User: The target is a putative pterin-4-alpha-carbinolamine dehydratase from bacteria.

Target sequence: MSGYKLNEVELQNAISNLPGWTVKEGKLHKEYKFKSFAEAMGWMVSVAIYTEKIGHHPIWLNIYNLVKVDLITYDLGNVISNLDVELANKMEELSRGV

Starting antibody Fv, with heavy (HC) and light (LC) chains each numbered sequentially: VH: QVQLQESGPGLVKPSETLSLTCTVSGGSISSSSSSWGWIRQPPGKGLEWIGSIFDDGRTNYNPSLKSRVTISVDTSKNQFSLKMNSMTAADTAVYYCAREEVLKDDSGEKIVGAAIAYWGQGTLVTVSS VL: QSALTQPPSVSGAPGQRVAISCTGSSANIGYTLVVHWYQQLPRTAPKLLIYGNSNRPSGVPDRFSGSQSGTSASLVITGLQPEDEADYFCQSYDSSLNAYVFGTGTKVTVL

Predicted complex (target, then binder):
């Protein structure tokens, strides 16, 4: 699945529906806090299944119950792409009910 | 200062295609910081967003109109255009072109969610019976 | 369904306060989903009046103010003036439709 660089208007409209997501140092960024390490890891594994499906992967760091996420598309010249927004939306979806 | 001006026929026959052009002055249509839209208003009624086009030519259309609408850009003329097929009397409206952009608050932070910052003067399109 | 609903009309005497509501849903008004307001004077194009819930563009008098709570937004005009007689529209981005949506519009009459 190929991506494309987002126009600034597109990006800001997409962020309006992504609670807690911001643009930080040119990356789409959020920090998740879960109840436990096991819940954080379970969420990360669920996301990882989706990342393999779409061929697009996050930069992320897990410390206990905290997961810091940065999304950027290297192949397009280190820009935020539609794939970054799709992954952010999936991360949000999986964080709510899984 | 950015200005937008609609041009095109004011009268369209039923079942035919509306074709409108918006000429942009005082700014570049190629900017990745803005997008360009069409909005219509039937006489005495409210506003309906038709669709928008981005700097790279990708479009986003109102789902209710998507099957009939094509928006295109001509960067060499600093213009973007609307074509709407299969016009009916219900499509009689004032048509506006517009510039959509991300604005900043008083502290200089970007507002999440773009606004329609600049509007053309509008052009009335009547679909004759 | 995804429509933003406004009262059809409100009125007030010069100097009075009027308020215009804009009622939506979680798909179009919420914590991160902002509301913009447009003023449309008779026989003119709309112009941006309030953006990002509460910010005023340069040249808009401070008697216009906006706010958002829950899935609703409000535009308030204090010190109502004859030139404020116009139609007012709220607008947001609806994430479920991937579309800009406008409110039904409110006519403000100055008595």

Model: Every structure and outcome here is a computed prediction, not an experimental measurement.

User: Does HC I111V/V112P improve predicted recognition of the target?

Model: Yes, it improves, and this variant becomes the incumbent. In CDR-H3, position 111 still just grazes target Q12, while P112 keeps valine's contact with target S16 but loses I15. HC K110 gains packing against target Q12. Proline may stiffen the loop usefully, but neither substitution is tested alone.

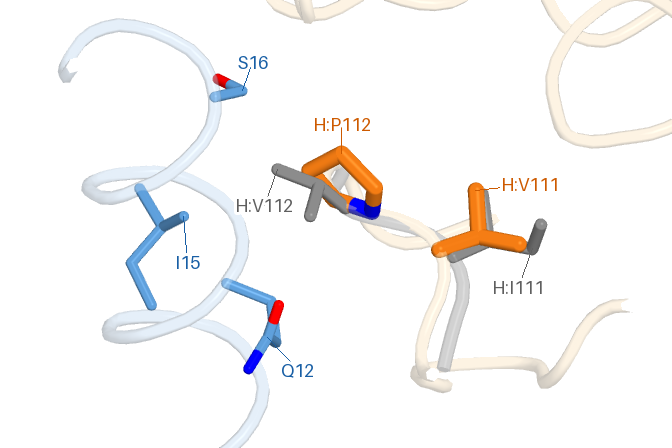
HC I111V/V112P beside target Q12, I15 and S16, with old side chains gray, new ones orange and target residues blue. In every panel, a dashed line is a polar contact in that particular model; the discussion ignores those that don't recur across predictions.

User: Does the LC T32N variant lose predicted affinity?

Model: No, predicted affinity is roughly preserved, and the incumbent stays. This CDR-L1 residue still rests against target S16 but loses the hydrogen bond to its backbone, suggesting that bond contributes little.

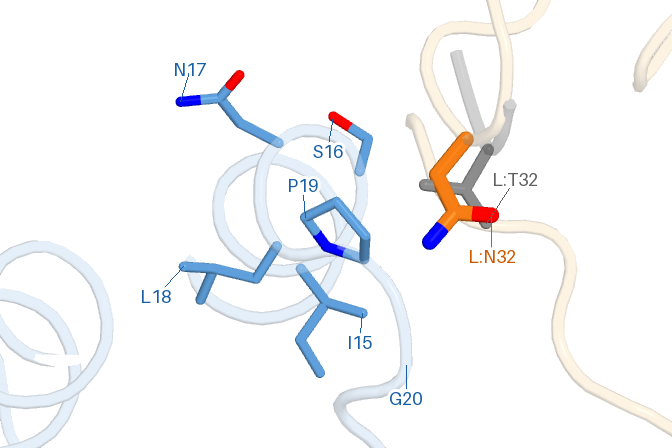
LC T32N beside target I15 through G20.

User: Will the target be bound less tightly in the model after HC K110I/LC Y93F?

Model: Yes, much weaker binding is predicted. In CDR-H3, isoleucine keeps the contact with target Q12 but cannot form lysine's salt bridge to E8. In CDR-L3, phenylalanine meets target N13 as tyrosine does. Hydrogen bonds from HC D55 to target N7 and HC G113 to target Q12 also disappear. These polar losses plausibly contribute.

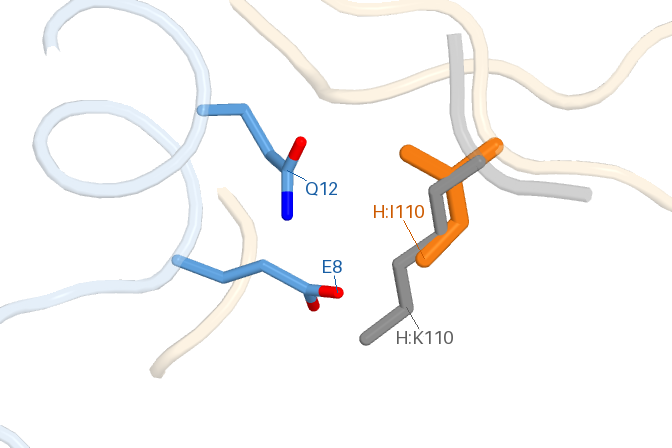
HC K110I with target E8 and Q12.

User: I need a binder predicted to at least match the incumbent. Does HC F54N clear that bar?

Model: No, it is predicted to fall short. In CDR-H2, phenylalanine lies against target N7 and E10. Asparagine keeps the first contact and turns the second into a hydrogen bond, which apparently cannot replace the ring's broad packing surface.

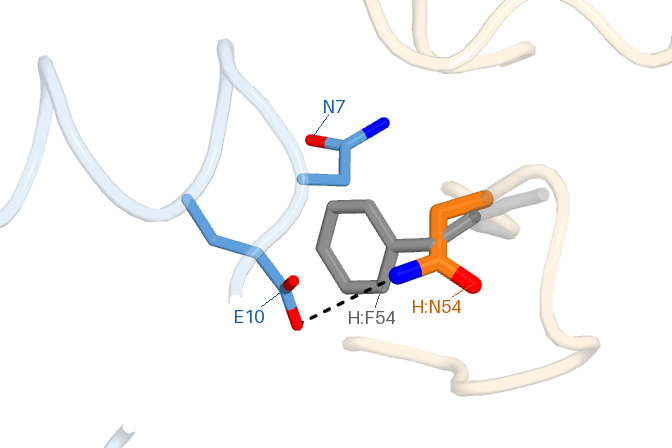
HC F54N with target N7 and E10.

User: Is HC D55N/LC T32F a favourable change?

Model: No, it is predicted to be strongly unfavourable. HC N55 retains the CDR-H2 hydrogen bond to target N7. LC F32 loses the bond to target S16's backbone and spreads over S16, P19 and G20. Since LC T32N tolerates losing that bond, the ring's bulk or the missing HC charge is a likelier cause.

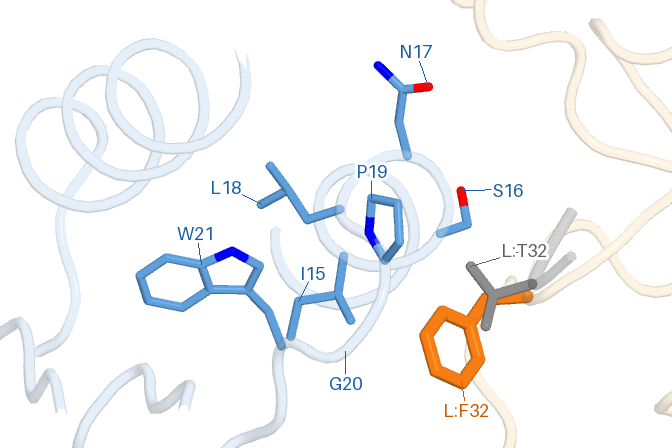
LC T32F beside target I15 through W21.

User: Does HC S31G/A114V confer better recognition?

Model: No, predicted recognition worsens greatly. In CDR-H1, glycine gives up a marginal contact with target N7. In CDR-H3, valine keeps target V9 and reaches Q12, but loses alanine's backbone hydrogen bond to N13. Bonds from HC S32 to target E8 and HC D55 to target N7 also go. The branched side chain may displace the interface, though its effect is not isolated.

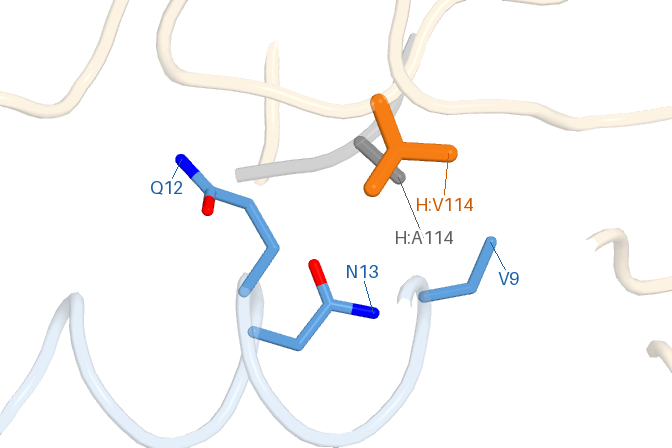
HC A114V with target V9, Q12 and N13.

User: Does HC S32D/D55T cost modelled affinity?

Model: Yes, modelled affinity falls. In CDR-H1, D32 keeps the backbone bonds to target N7 and E8 and adds a salt bridge to K5, while HC T55 loses the hydrogen bond to target N7. The new charge pair apparently fails to offset the combined costs.

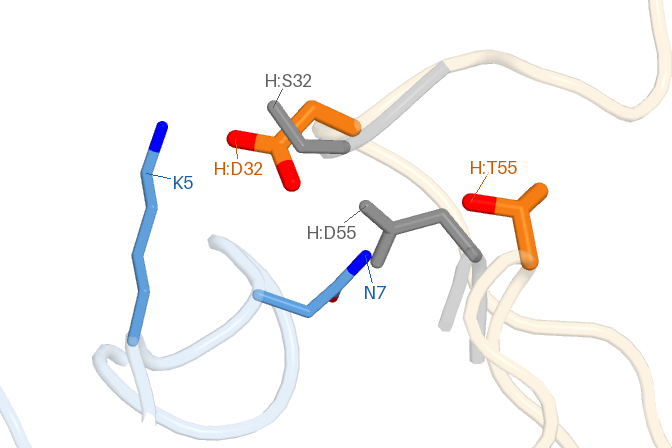
HC S32D/D55T with target K5 and N7.

User: Is looser binding expected after HC E101P/LC Y93W?

Model: Yes, far looser binding is expected. In the incumbent, HC E101 in CDR-H3 brushes target V9 and LC Y93 lies against target N13. The variant cannot be placed reliably, so contacts cannot explain the drop.

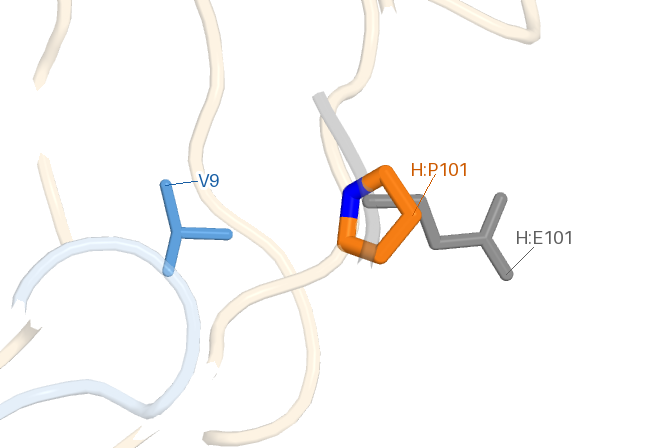
HC E101P near target V9, with the variant laid onto the earlier design's pose.

User: Is HC K110I/A114N at least as good as the incumbent?

Model: No, it is predicted to fall far short. It removes the lysine that pairs with target E8 and enlarges the alanine beside target V9 and N13. Either could hurt, but the variant's pose is too uncertain to tell.

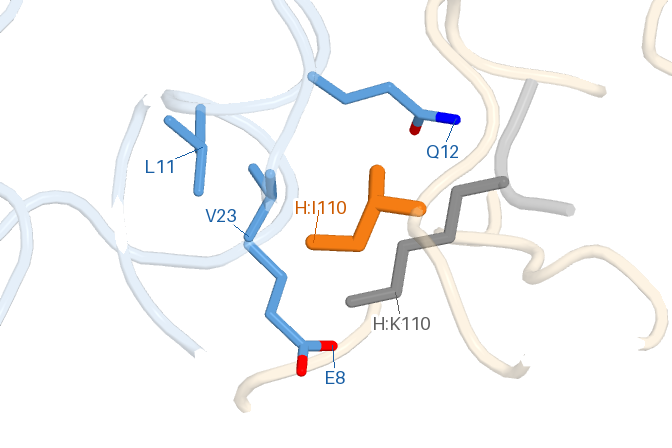
HC K110I with target E8, L11, Q12 and V23.

User: Would HC W36S/LC Y31G be favourable?

Model: Yes, the prediction is favourable, making this the incumbent. HC position 36, in CDR-H1, has no stable target contact before or after, and the CDR-L1 glycine gives up tyrosine's packing against target P19. The contacts do not explain the gain; removing bulky rings might let the loops settle differently.

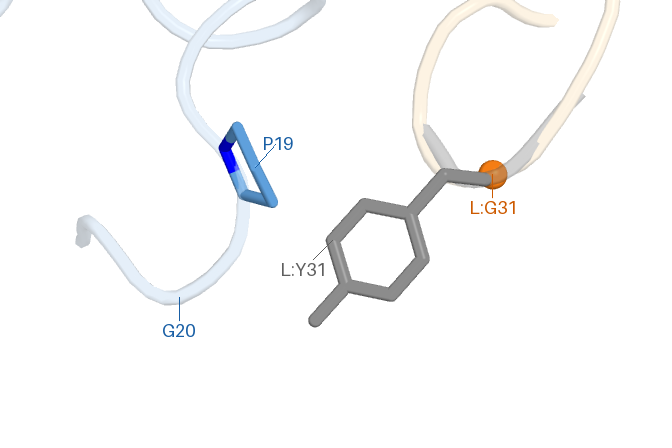
LC Y31G with target P19 and G20.

User: Does recognition improve with HC R58T/LC T32V?

Model: No, predicted recognition worsens. In CDR-H2, threonine still touches target Y4, but loses arginine's bond to the K5 backbone and replaces the E10 salt bridge with a hydrogen bond. LC V32 touches target S16 without bonding to it. Nearby heavy-chain residues gain contacts, while HC K110 and P112 lose packing. Arginine's reach and charge are probably missed, though the substitutions are not separated.

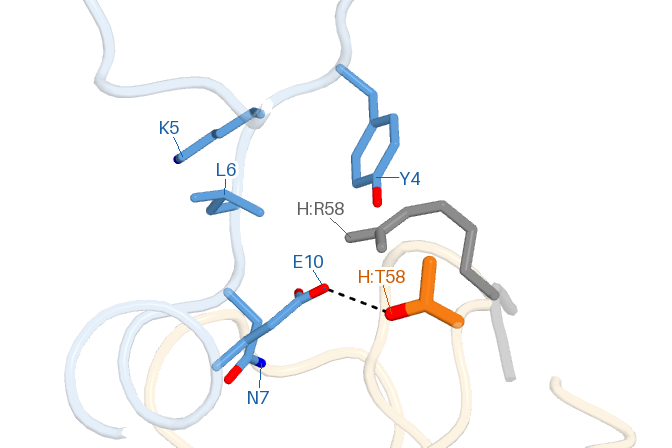
HC R58T with target Y4 through N7 and E10.

User: Does LC I29S lose computed affinity?

Model: No, it gains computed affinity and becomes the incumbent. Neither side chain at this CDR-L1 position steadily touches the target, so the effect seems indirect. LC V34 takes over packing against target S16 as LC T32 lets go, and LC Y93 and S95 gain backbone hydrogen bonds to target N17. These may outweigh the losses, which include HC K110's contact with target Q12.

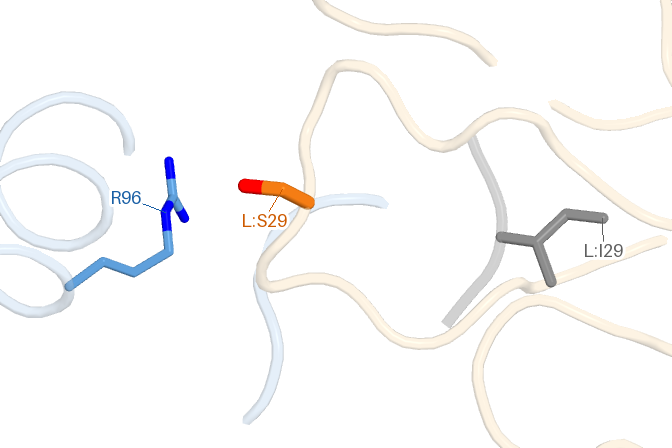
LC I29S and target R96, with the old binder laid onto the new pose.

User: Is the target predicted to be held less tightly after HC G113D?

Model: Yes, far less tightly in the model. This CDR-H3 position keeps its backbone bond to target Q12 and adds a hydrogen bond to S16. However, LC V34 loses target S16, and LC S95 loses its backbone bond to target N17. A charged side chain probably crowds a spot suited to glycine.

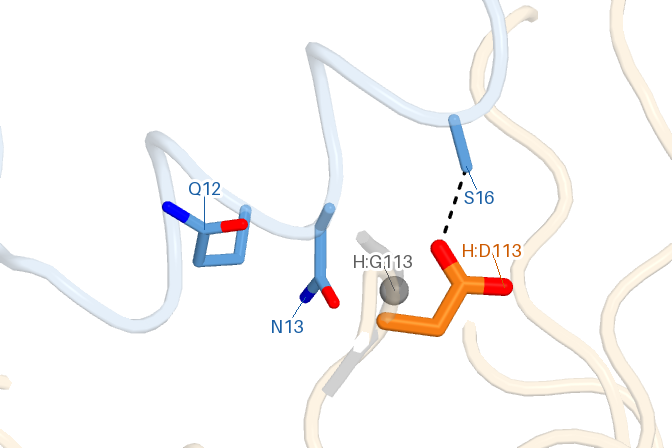
HC G113D with target Q12, N13 and S16.

User: Does HC S34R/G113Y meet the incumbent's standard?

Model: No, it is predicted to be far worse. Both original residues bond through their backbones, S34 in CDR-H1 to target N7 and HC G113 to target Q12. Large replacements may prevent that close approach, but no reliable pose shows this.

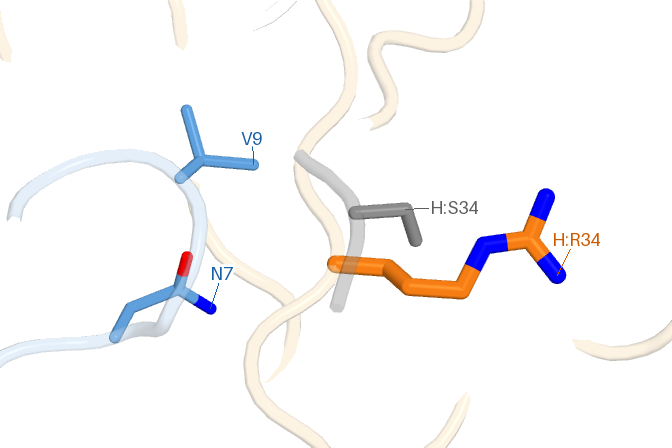
HC S34R near target N7 and V9, with the variant laid onto the earlier design's pose.

User: Could you say whether HC S33D/D55Y is favourable?

Model: It is predicted to be about neutral, so the incumbent stays. In CDR-H1, S33 skims target E8 and V9, whereas aspartate presses against E8 despite their like charges. Target N7 loses its bonds to HC positions 32, 34 and 55. Target V9 loses HC S35 but gains a backbone bond with HC S32 and packing from HC F54, which may compensate.

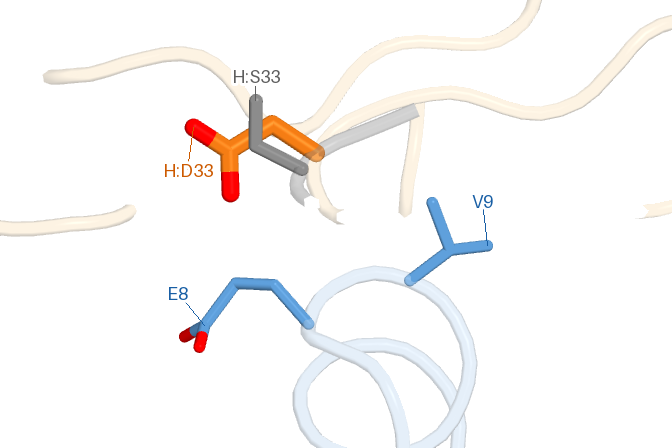
HC S33D with target E8 and V9.

User: Does HC E100V improve recognition?

Model: No, predicted recognition is essentially unaffected, and the substitution is not kept. Valine in CDR-H3 nestles against target V9, which glutamate hardly reaches, but the added hydrophobic contact brings no evident benefit.

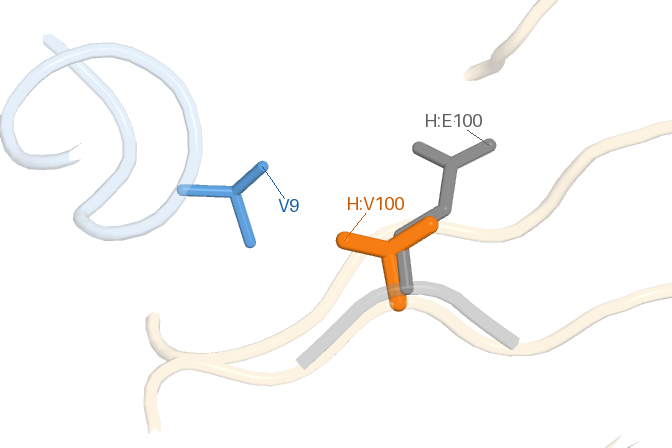
HC E100V with target V9.

User: Does LC T32N lose predicted affinity on the present incumbent?

Model: No, predicted affinity is about the same, and the incumbent stays. Threonine now only grazes target S16, and asparagine grazes S16 and P19, so little seems at stake.

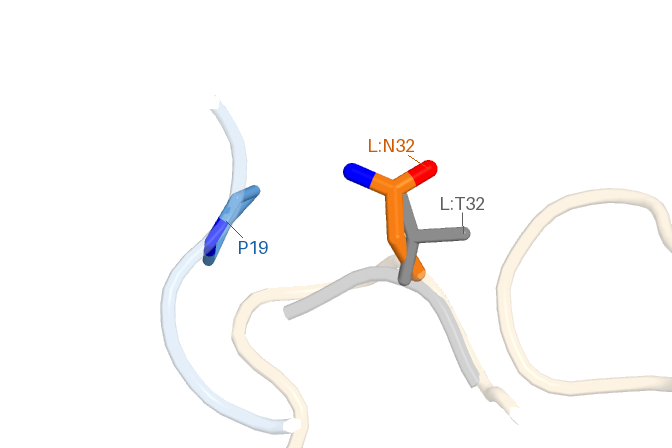
LC T32N with target P19.

User: Which design is best overall?

Model: The design carrying HC W36S/I111V/V112P and LC I29S/Y31G is predicted to be far better than the start, with a confidently modelled interface.

Its sequence is: VH: QVQLQESGPGLVKPSETLSLTCTVSGGSISSSSSSSGWIRQPPGKGLEWIGSIFDDGRTNYNPSLKSRVTISVDTSKNQFSLKMNSMTAADTAVYYCAREEVLKDDSGEKVPGAAIAYWGQGTLVTVSS VL: QSALTQPPSVSGAPGQRVAISCTGSSANSGGTLVVHWYQQLPRTAPKLLIYGNSNRPSGVPDRFSGSQSGTSASLVITGLQPEDEADYFCQSYDSSLNAYVFGTGTKVTVL

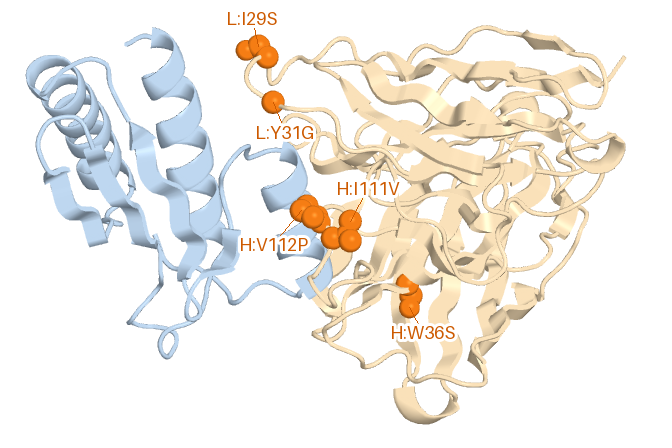
The final complex, with the target pale blue, the binder pale orange and side chains that differ from the start as orange spheres.

User: What does this target want from a binder?

Model: The predictions favour a close fit along the target's Y4–N7 loop and E8–N17 helix. They favour long, positive side chains at HC 58 and 110 for target E10 and E8, and an aromatic ring at HC 54. HC V102, HC P112 and LC V34 supply nonpolar packing, while LC Y93, S95 and Y100 provide packing and hydrogen bonds around target N13 and N17.

Small residues appear best where the backbone does the bonding, most clearly HC G113 and, less certainly, HC A114 and S34. Trimming peripheral side chains can also help, as LC I29S shows. The predictions argue against crowding those backbone contacts, removing the salt bridges or trading the HC F54 ring for a small polar group, even when the substitution adds a hydrogen bond.